Client: The target is a bacterial N-acetylmuramoyl-L-alanine amidase: MNSPLVSHTEISPNRTTPRNHKIDTITIHCTAGHINVRALGKLFAAKARKASANYGIDDQGHIALYVEESDRSWCSSNAVNDHRAVTIEVSSDEKAPYRVTDAAFSSLIYLVADICKRNGITKLRWHNEKALVGQEDSDGELIQNMTLHKWFKNKACPGKYLEERMFEIAAKVNALL

The starting minibinder is: DEEENEYINLKEFLEELGGLNADDFTDNEIKVFMTMIFYDVYSEIYGDNISVDADIYRDEDGDLIIKVTVRRN

Here is the predicted structure of the unmutated complex.
Amino acid sequence: MNSPLVSHTEISPNRTTPRNHKIDTITIHCTAGHINVRALGKLFAAKARKASANYGIDDQGHIALYVEESDRSWCSSNAVNDHRAVTIEVSSDEKAPYRVTDAAFSSLIYLVADICKRNGITKLRWHNEKALVGQEDSDGELIQNMTLHKWFKNKACPGKYLEERMFEIAAKVNALL
Amino acid sequence: DEEENEYINLKEFLEELGGLNADDFTDNEIKVFMTMIFYDVYSEIYGDNISVDADIYRDEDGDLIIKVTVRRN
Repeated sequence: MNSPLVSHTEISPNRTTPRNHKIDTITIHCTAGHINVRALGKLFAAKARKASANYGIDDQGHIALYVEESDRSWCSSNAVNDHRAVTIEVSSDEKAPYRVTDAAFSSLIYLVADICKRNGITKLRWHNEKALVGQEDSDGELIQNMTLHKWFKNKACPGKYLEERMFEIAAKVNALL
Repeated sequence: DEEENEYINLKEFLEELGGLNADDFTDNEIKVFMTMIFYDVYSEIYGDNISVDADIYRDEDGDLIIKVTVRRN
């Protein structure tokens, strides 16, 4: 149900229970400031924050669970996307290009691969095209099953470092599937 | 471009947010919290072409104050 790669759990009240859609999408976010997974968990646990992600990854590659995969997170500024996506916050530099550590990047690849295997996502498909969000091929499969926060709100998230590497992320995850 | 400053008592703010204790966090973690929160607040008001910075200092009474600067680009 949730990833066995998690080393810290702190469940947020900032969630919608249950999801109204099966998991078929991955949305990766940056924190825009270096933060460990325990501190981020305490922020998401505060009701007044009114935001959360399913998972967090810090600079050392530690993975935390904040919203169970059966529940929708409050992460991408778009309810339709958050109901379909597992959302992951990755610790990053506070300024452009919002770099993440190699350890965090490696943990991201393994975490996304684990999520895909458990949820029947057999291939990540990335075209870097907002217009393809939600569109299906003739077999009923999503043409694009990764999304960016910046497509739903005018923000830098997930930051240029991760955005430029979305093809690489898809390729590395797919090699593990 | 325009600049706005907010001056916030850290202890009071963290208590109101969710009973958080400032002693549990580094100064950097607090700055990250404030930047994330205030970006969300001010982007709803001014749109997304803004930047947010936070700085921490002690006032004349010894209270820890966060200066949050919001700049419109």

How does it sit?

Consultant: Its second helix supplies most contacts. Binder Val32, Phe33 and Ile37 cover a patch including target Gly33, Ile35 and Leu43, while binder Asp40 and Glu44 form salt bridges with target Arg49 and Lys153. All structures and outcomes here are computed predictions about the interface, not measurements.

Client: The first trial combines F25L and D48Q. Binder Phe25 rests against target Ala39 and Lys42, and binder Asp48 contacts target Lys153 and Asn154. What happens?

Consultant: Predicted affinity falls sharply, and no reliable binding arrangement emerges. Neither replacement can be blamed separately, and the starting design remains the incumbent.

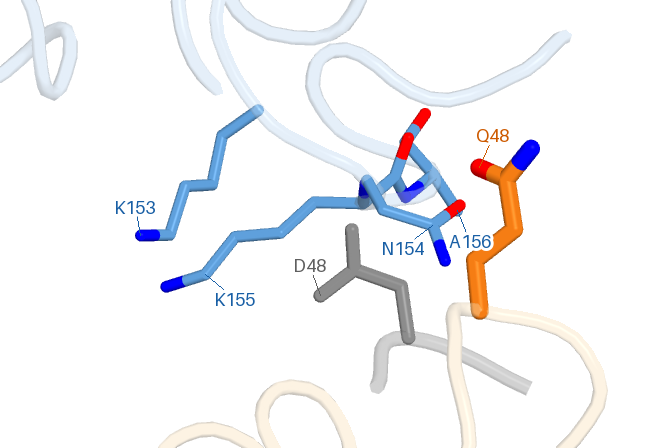
D48Q beside target Lys153, Asn154 and Lys155, with the old side chain gray, the new one orange and target residues blue. These views use one predicted model apiece and draw its polar contacts as dashes; the description keeps to bonds found in a majority of the models.

Client: What about L17F? Binder Leu17, in the first helix, touches target Ala46 and Ala48.

Consultant: It outperforms the start in silico and becomes the incumbent. Phe17 keeps both contacts and adds target Leu43 and Arg49. The larger ring probably covers more surface, outweighing a hydrogen bond lost by binder Tyr39.

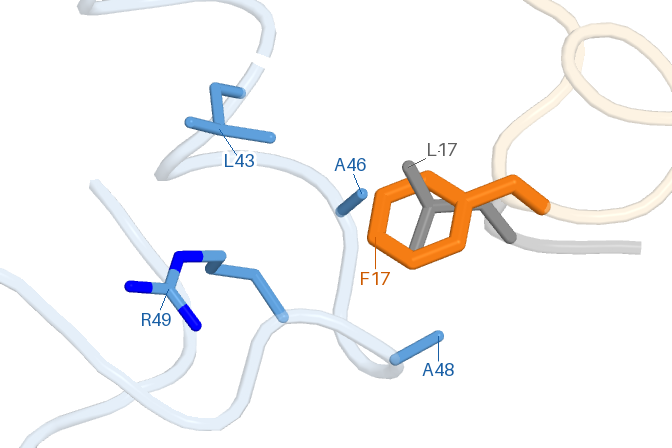
L17F with target Leu43, Ala46, Ala48 and Arg49.

Client: And L20G, where the binder's loop leucine only grazes target Lys42?

Consultant: That is expected to hurt badly. Gly20 makes no lasting target contact. So little contact is lost that the likelier cause is glycine loosening the loop.

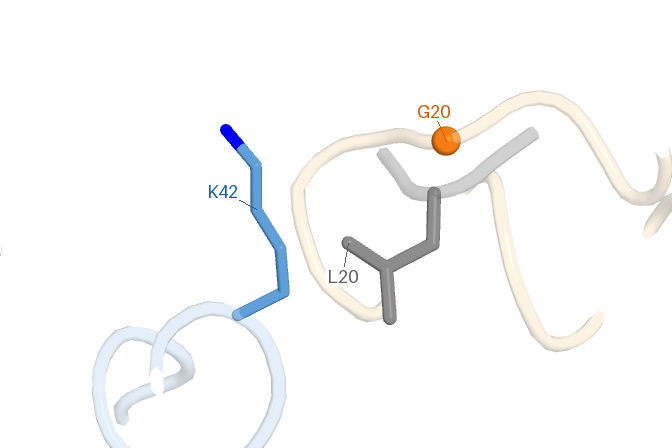
L20G near target Lys42.

Client: Next come E29P and M36L, in the second helix. Binder Glu29 hydrogen-bonds to target Asn36 and touches Ala39; binder Met36 brushes target Thr31, Leu43 and Arg49.

Consultant: This is a far poorer predicted binder, with no dependable placement. Proline lacks glutamate's hydrogen-bonding side chain and may distort the helix, though its effect is not isolated.

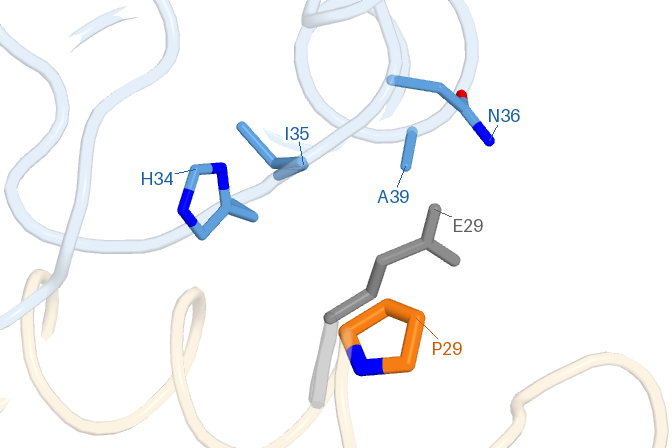
E29P overlaid on the earlier pose, near target Asn36 and Ala39.

Client: How do Y39P and D48E fare? Binder Tyr39 leans on target Lys155, and the binder's loop residue Asp48 on target Lys153 and Asn154.

Consultant: Predicted affinity falls. Glu48 gains a salt bridge to target Lys153, but Pro39 loses the tyrosine's contact. A helical proline may cost more than the bridge returns.

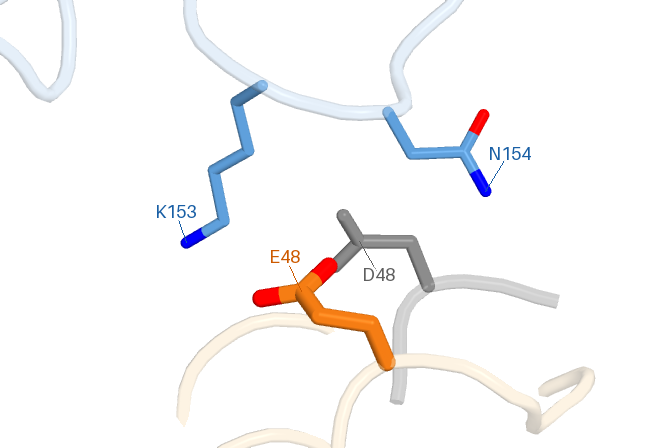
D48E with target Lys153 and Asn154.

Client: Suppose that same aspartate changes through D48T, alongside F17L. Binder Phe17 touches target Leu43, Ala46, Ala48 and Arg49.

Consultant: The pair underperforms heavily in silico. Leu17 retains only target Ala48, while Thr48 meets target Asn154 and Lys155. The earlier L17F result suggests that losing the ring contributes.

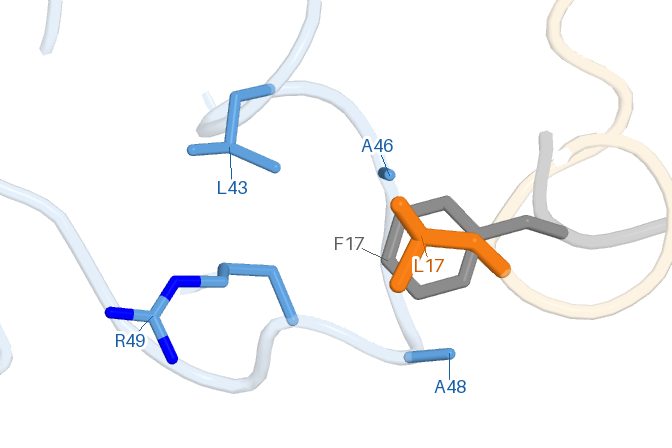
F17L with target Leu43, Ala46, Ala48 and Arg49.

Client: What does D40L do? Binder Asp40 pairs with target Arg49.

Consultant: Predicted affinity drops steeply, and the binder has no convincing position. Leucine is similar in size but uncharged, so the salt bridge probably matters.

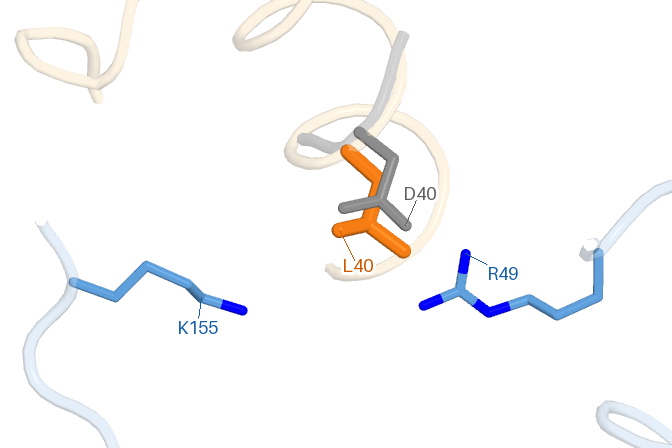
D40L overlaid on the earlier pose, near target Arg49 and Lys155.

Client: And E29L alone, at the binder glutamate contacting target Asn36 and Ala39?

Consultant: It is a much poorer predicted binder, without a trustworthy docked arrangement. Leucine suits helices, so the missing side-chain hydrogen bond is a plausible explanation that also fits the proline variant.

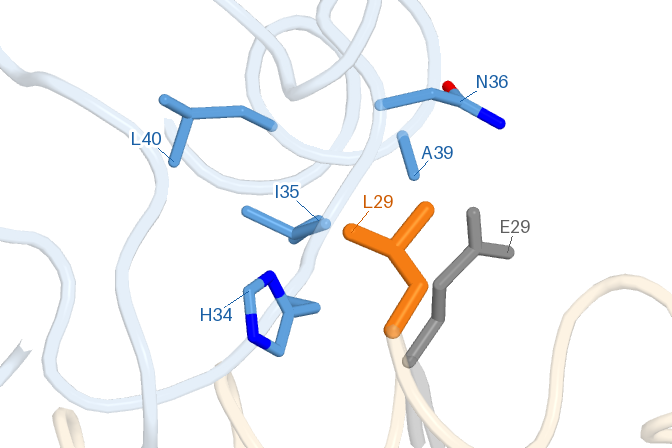
E29L overlaid on the earlier pose, near target Ile35, Asn36 and Ala39.

Client: A22L and N49R change binder loop residues that make no consistent target contact. What follows?

Consultant: Together they are expected to hurt. Neither new side chain engages the target, and the contacts do not explain the decline.

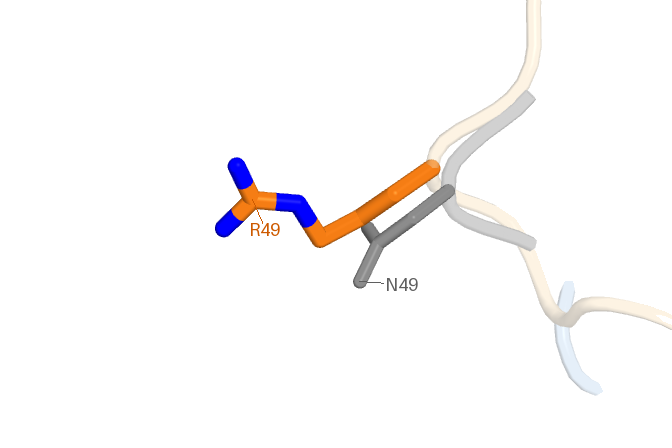
N49R, with the old binder overlaid on the new pose and no target residue close enough to draw.

Client: Now consider F17Q with D48G. The binder's ring spans target Leu43, Ala46, Ala48 and Arg49; its aspartate meets target Lys153 and Asn154.

Consultant: Predicted affinity falls a long way. Gln17 reaches only target Ala48, and Gly48 skims target Asn154 and Lys155. Reduced nonpolar coverage and a looser loop could both contribute.

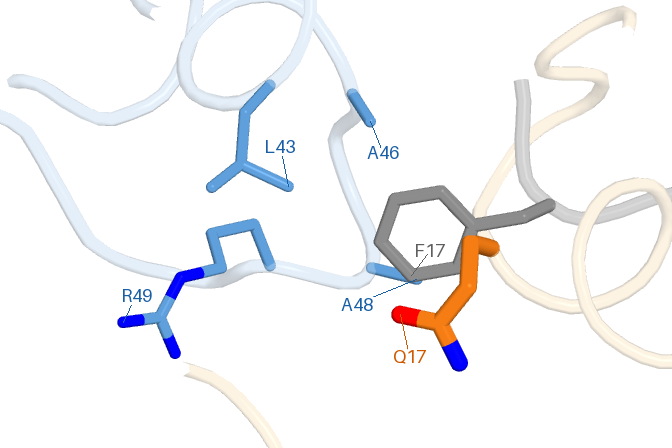
F17Q with target Leu43, Ala46, Ala48 and Arg49.

Client: What about F33M with M36W? Binder Phe33 lies against target Ile35, Ala39 and Leu43, while binder Met36 lightly touches target Thr31, Leu43 and Arg49.

Consultant: Predicted affinity rises, and both replacements carry forward. Met33 keeps only target Leu43, but Trp36 nestles against target Thr31, Leu40, Leu43, Phe44 and Arg49, and hydrogen-bonds to the Thr31 backbone. Tryptophan's broad ring and NH donor seem suited to this largely nonpolar patch. Methionine may make room, though their contributions are not separated.

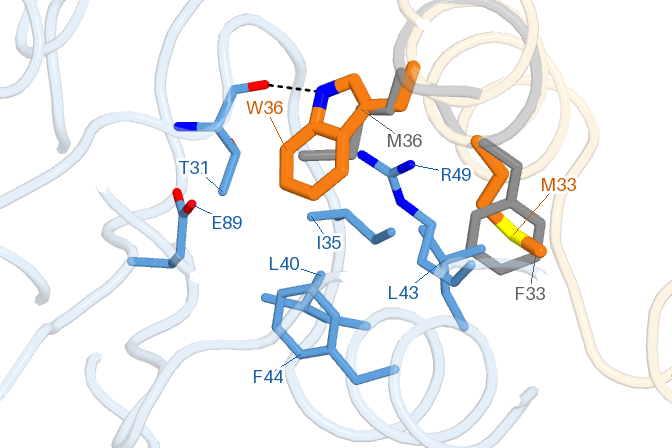
M36W and F33M with target Thr31, Ile35, Leu40, Leu43 and Phe44.

Client: And E15L with S43E? Neither of these binder helix positions has a persistent target contact.

Consultant: Predicted affinity is essentially unchanged, so the incumbent stays. Binder Glu43 forms a salt bridge with target Lys153, while binder Leu15 remains unengaged. An added bridge evidently need not improve a design.

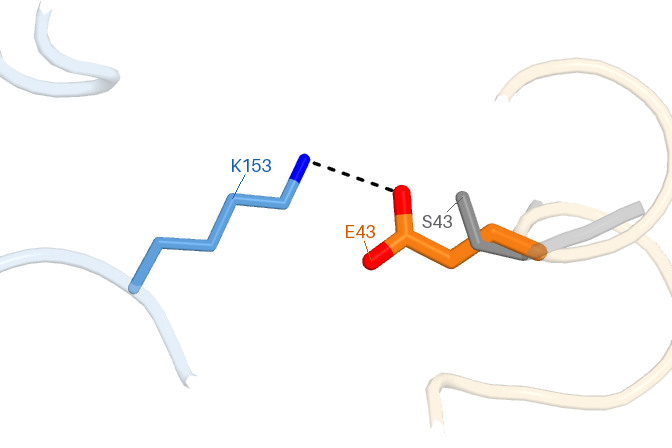
S43E beside target Lys153.

Client: How about V32E? Binder Val32 sits against target Gly33.

Consultant: It underperforms severely in silico, leaving no reliable placement. Glycine offers only backbone to lean on, so a longer, charged side chain probably crowds the spot without a compensating charge.

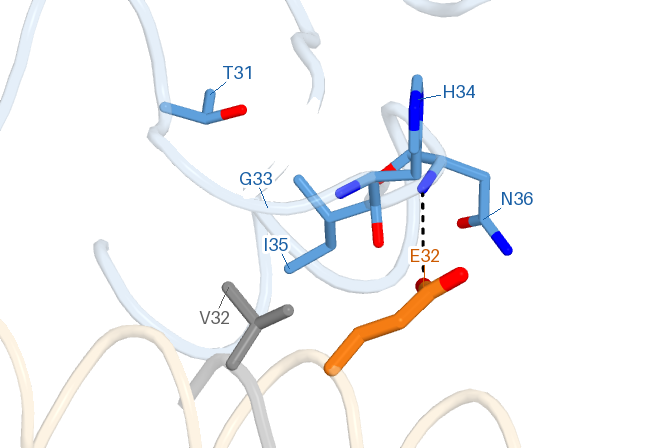
V32E near target Gly33, His34 and Ile35.

Client: What of N28S? Binder Asn28 hydrogen-bonds to the backbone of target His34.

Consultant: This is a better predicted binder and the new incumbent. Ser28 keeps that bond. Binder Val32 gains target Ile35, and binder Trp36 trades target Arg49 for Glu89. The shorter side chain may let the helix settle more snugly.

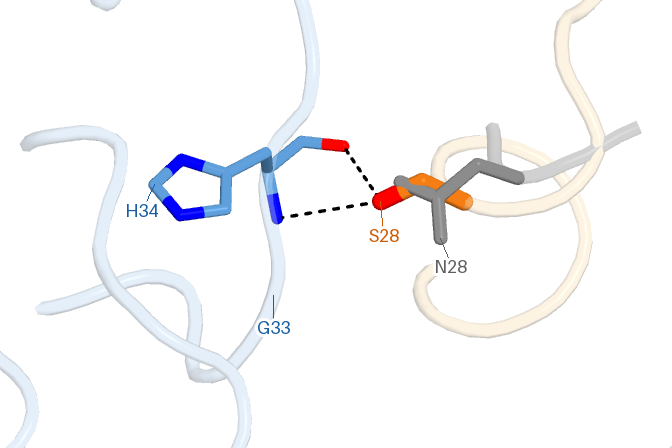
N28S with target Gly33 and His34.

Client: And W36I? Binder Trp36 now contacts target Thr31, Leu40, Leu43, Phe44 and Glu89.

Consultant: That is expected to hurt greatly. Ile36 touches only target Leu43, and binder positions 28, 29 and 36 all lose hydrogen bonds to the target backbone. This single replacement suggests that tryptophan anchors the surrounding helix.

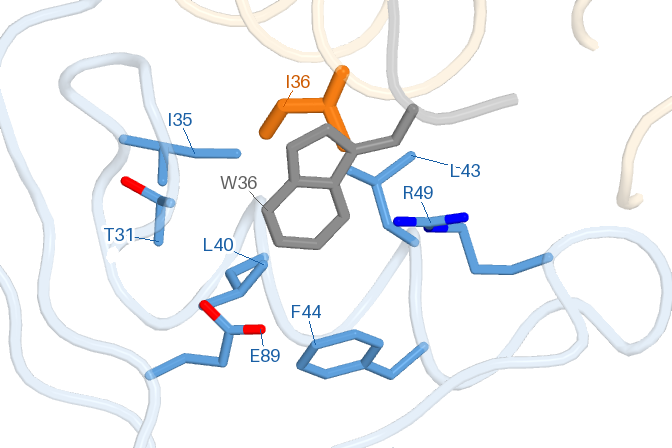
W36I with target Thr31, Leu40, Leu43, Phe44 and Glu89.

Client: What happens with S43E and I66S? Binder Ser43 just reaches target Lys153; binder Ile66, on a strand, has no regular target contact.

Consultant: The pair outperforms the incumbent in silico and is kept. Glu43 forms a salt bridge with target Lys153, binder Met33 gains target Ala39, and binder Ser66 stays off the interface. The same bridge brought no net gain alongside E15L, so neither replacement earns sole credit.

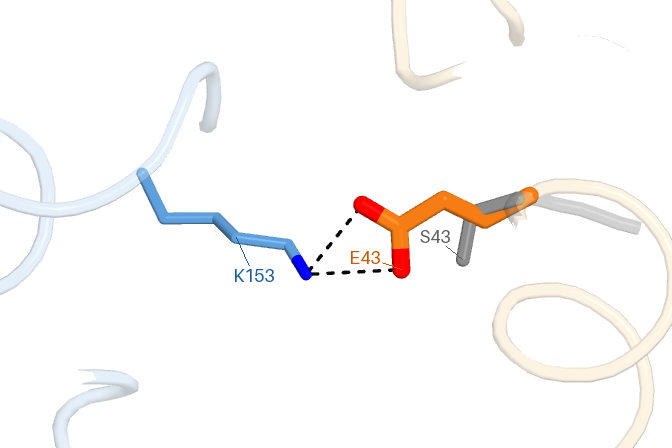
S43E with target Lys153.

Client: Which design is best overall?

Consultant: That last one, carrying L17F, N28S, F33M, M36W, S43E and I66S. It is a far better predicted binder than the start, with a confidently modelled interface: DEEENEYINLKEFLEEFGGLNADDFTDSEIKVMMTWIFYDVYEEIYGDNISVDADIYRDEDGDLISKVTVRRN

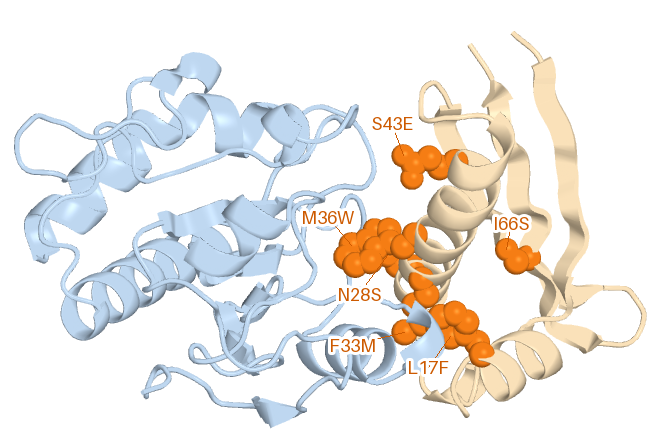
The final complex, with the target pale blue, the binder pale orange and side chains that differ from the start as orange spheres.

Client: So what does this target want?

Consultant: The predictions favor aromatic side chains around target Leu43: tryptophan at binder position 36, also bonding to the target's Thr31 backbone, and phenylalanine at binder position 17. Along the target loop from Gly33 to Asn36, they favor the binder's small polar Ser28, hydrogen-bonding Glu29 and compact nonpolar Val32. They also favor an acidic binder residue at 40, facing target Arg49. Binder Met33 and Glu43 fit this interface, but their support comes only from paired replacements.

They disfavor leucine at binder positions 29 and 40, glutamate at 32, glycine at 20, and the smaller side chains tried at 17 and 36. Proline in the second helix and changes at 25 or 48 also look risky, although none was tested alone.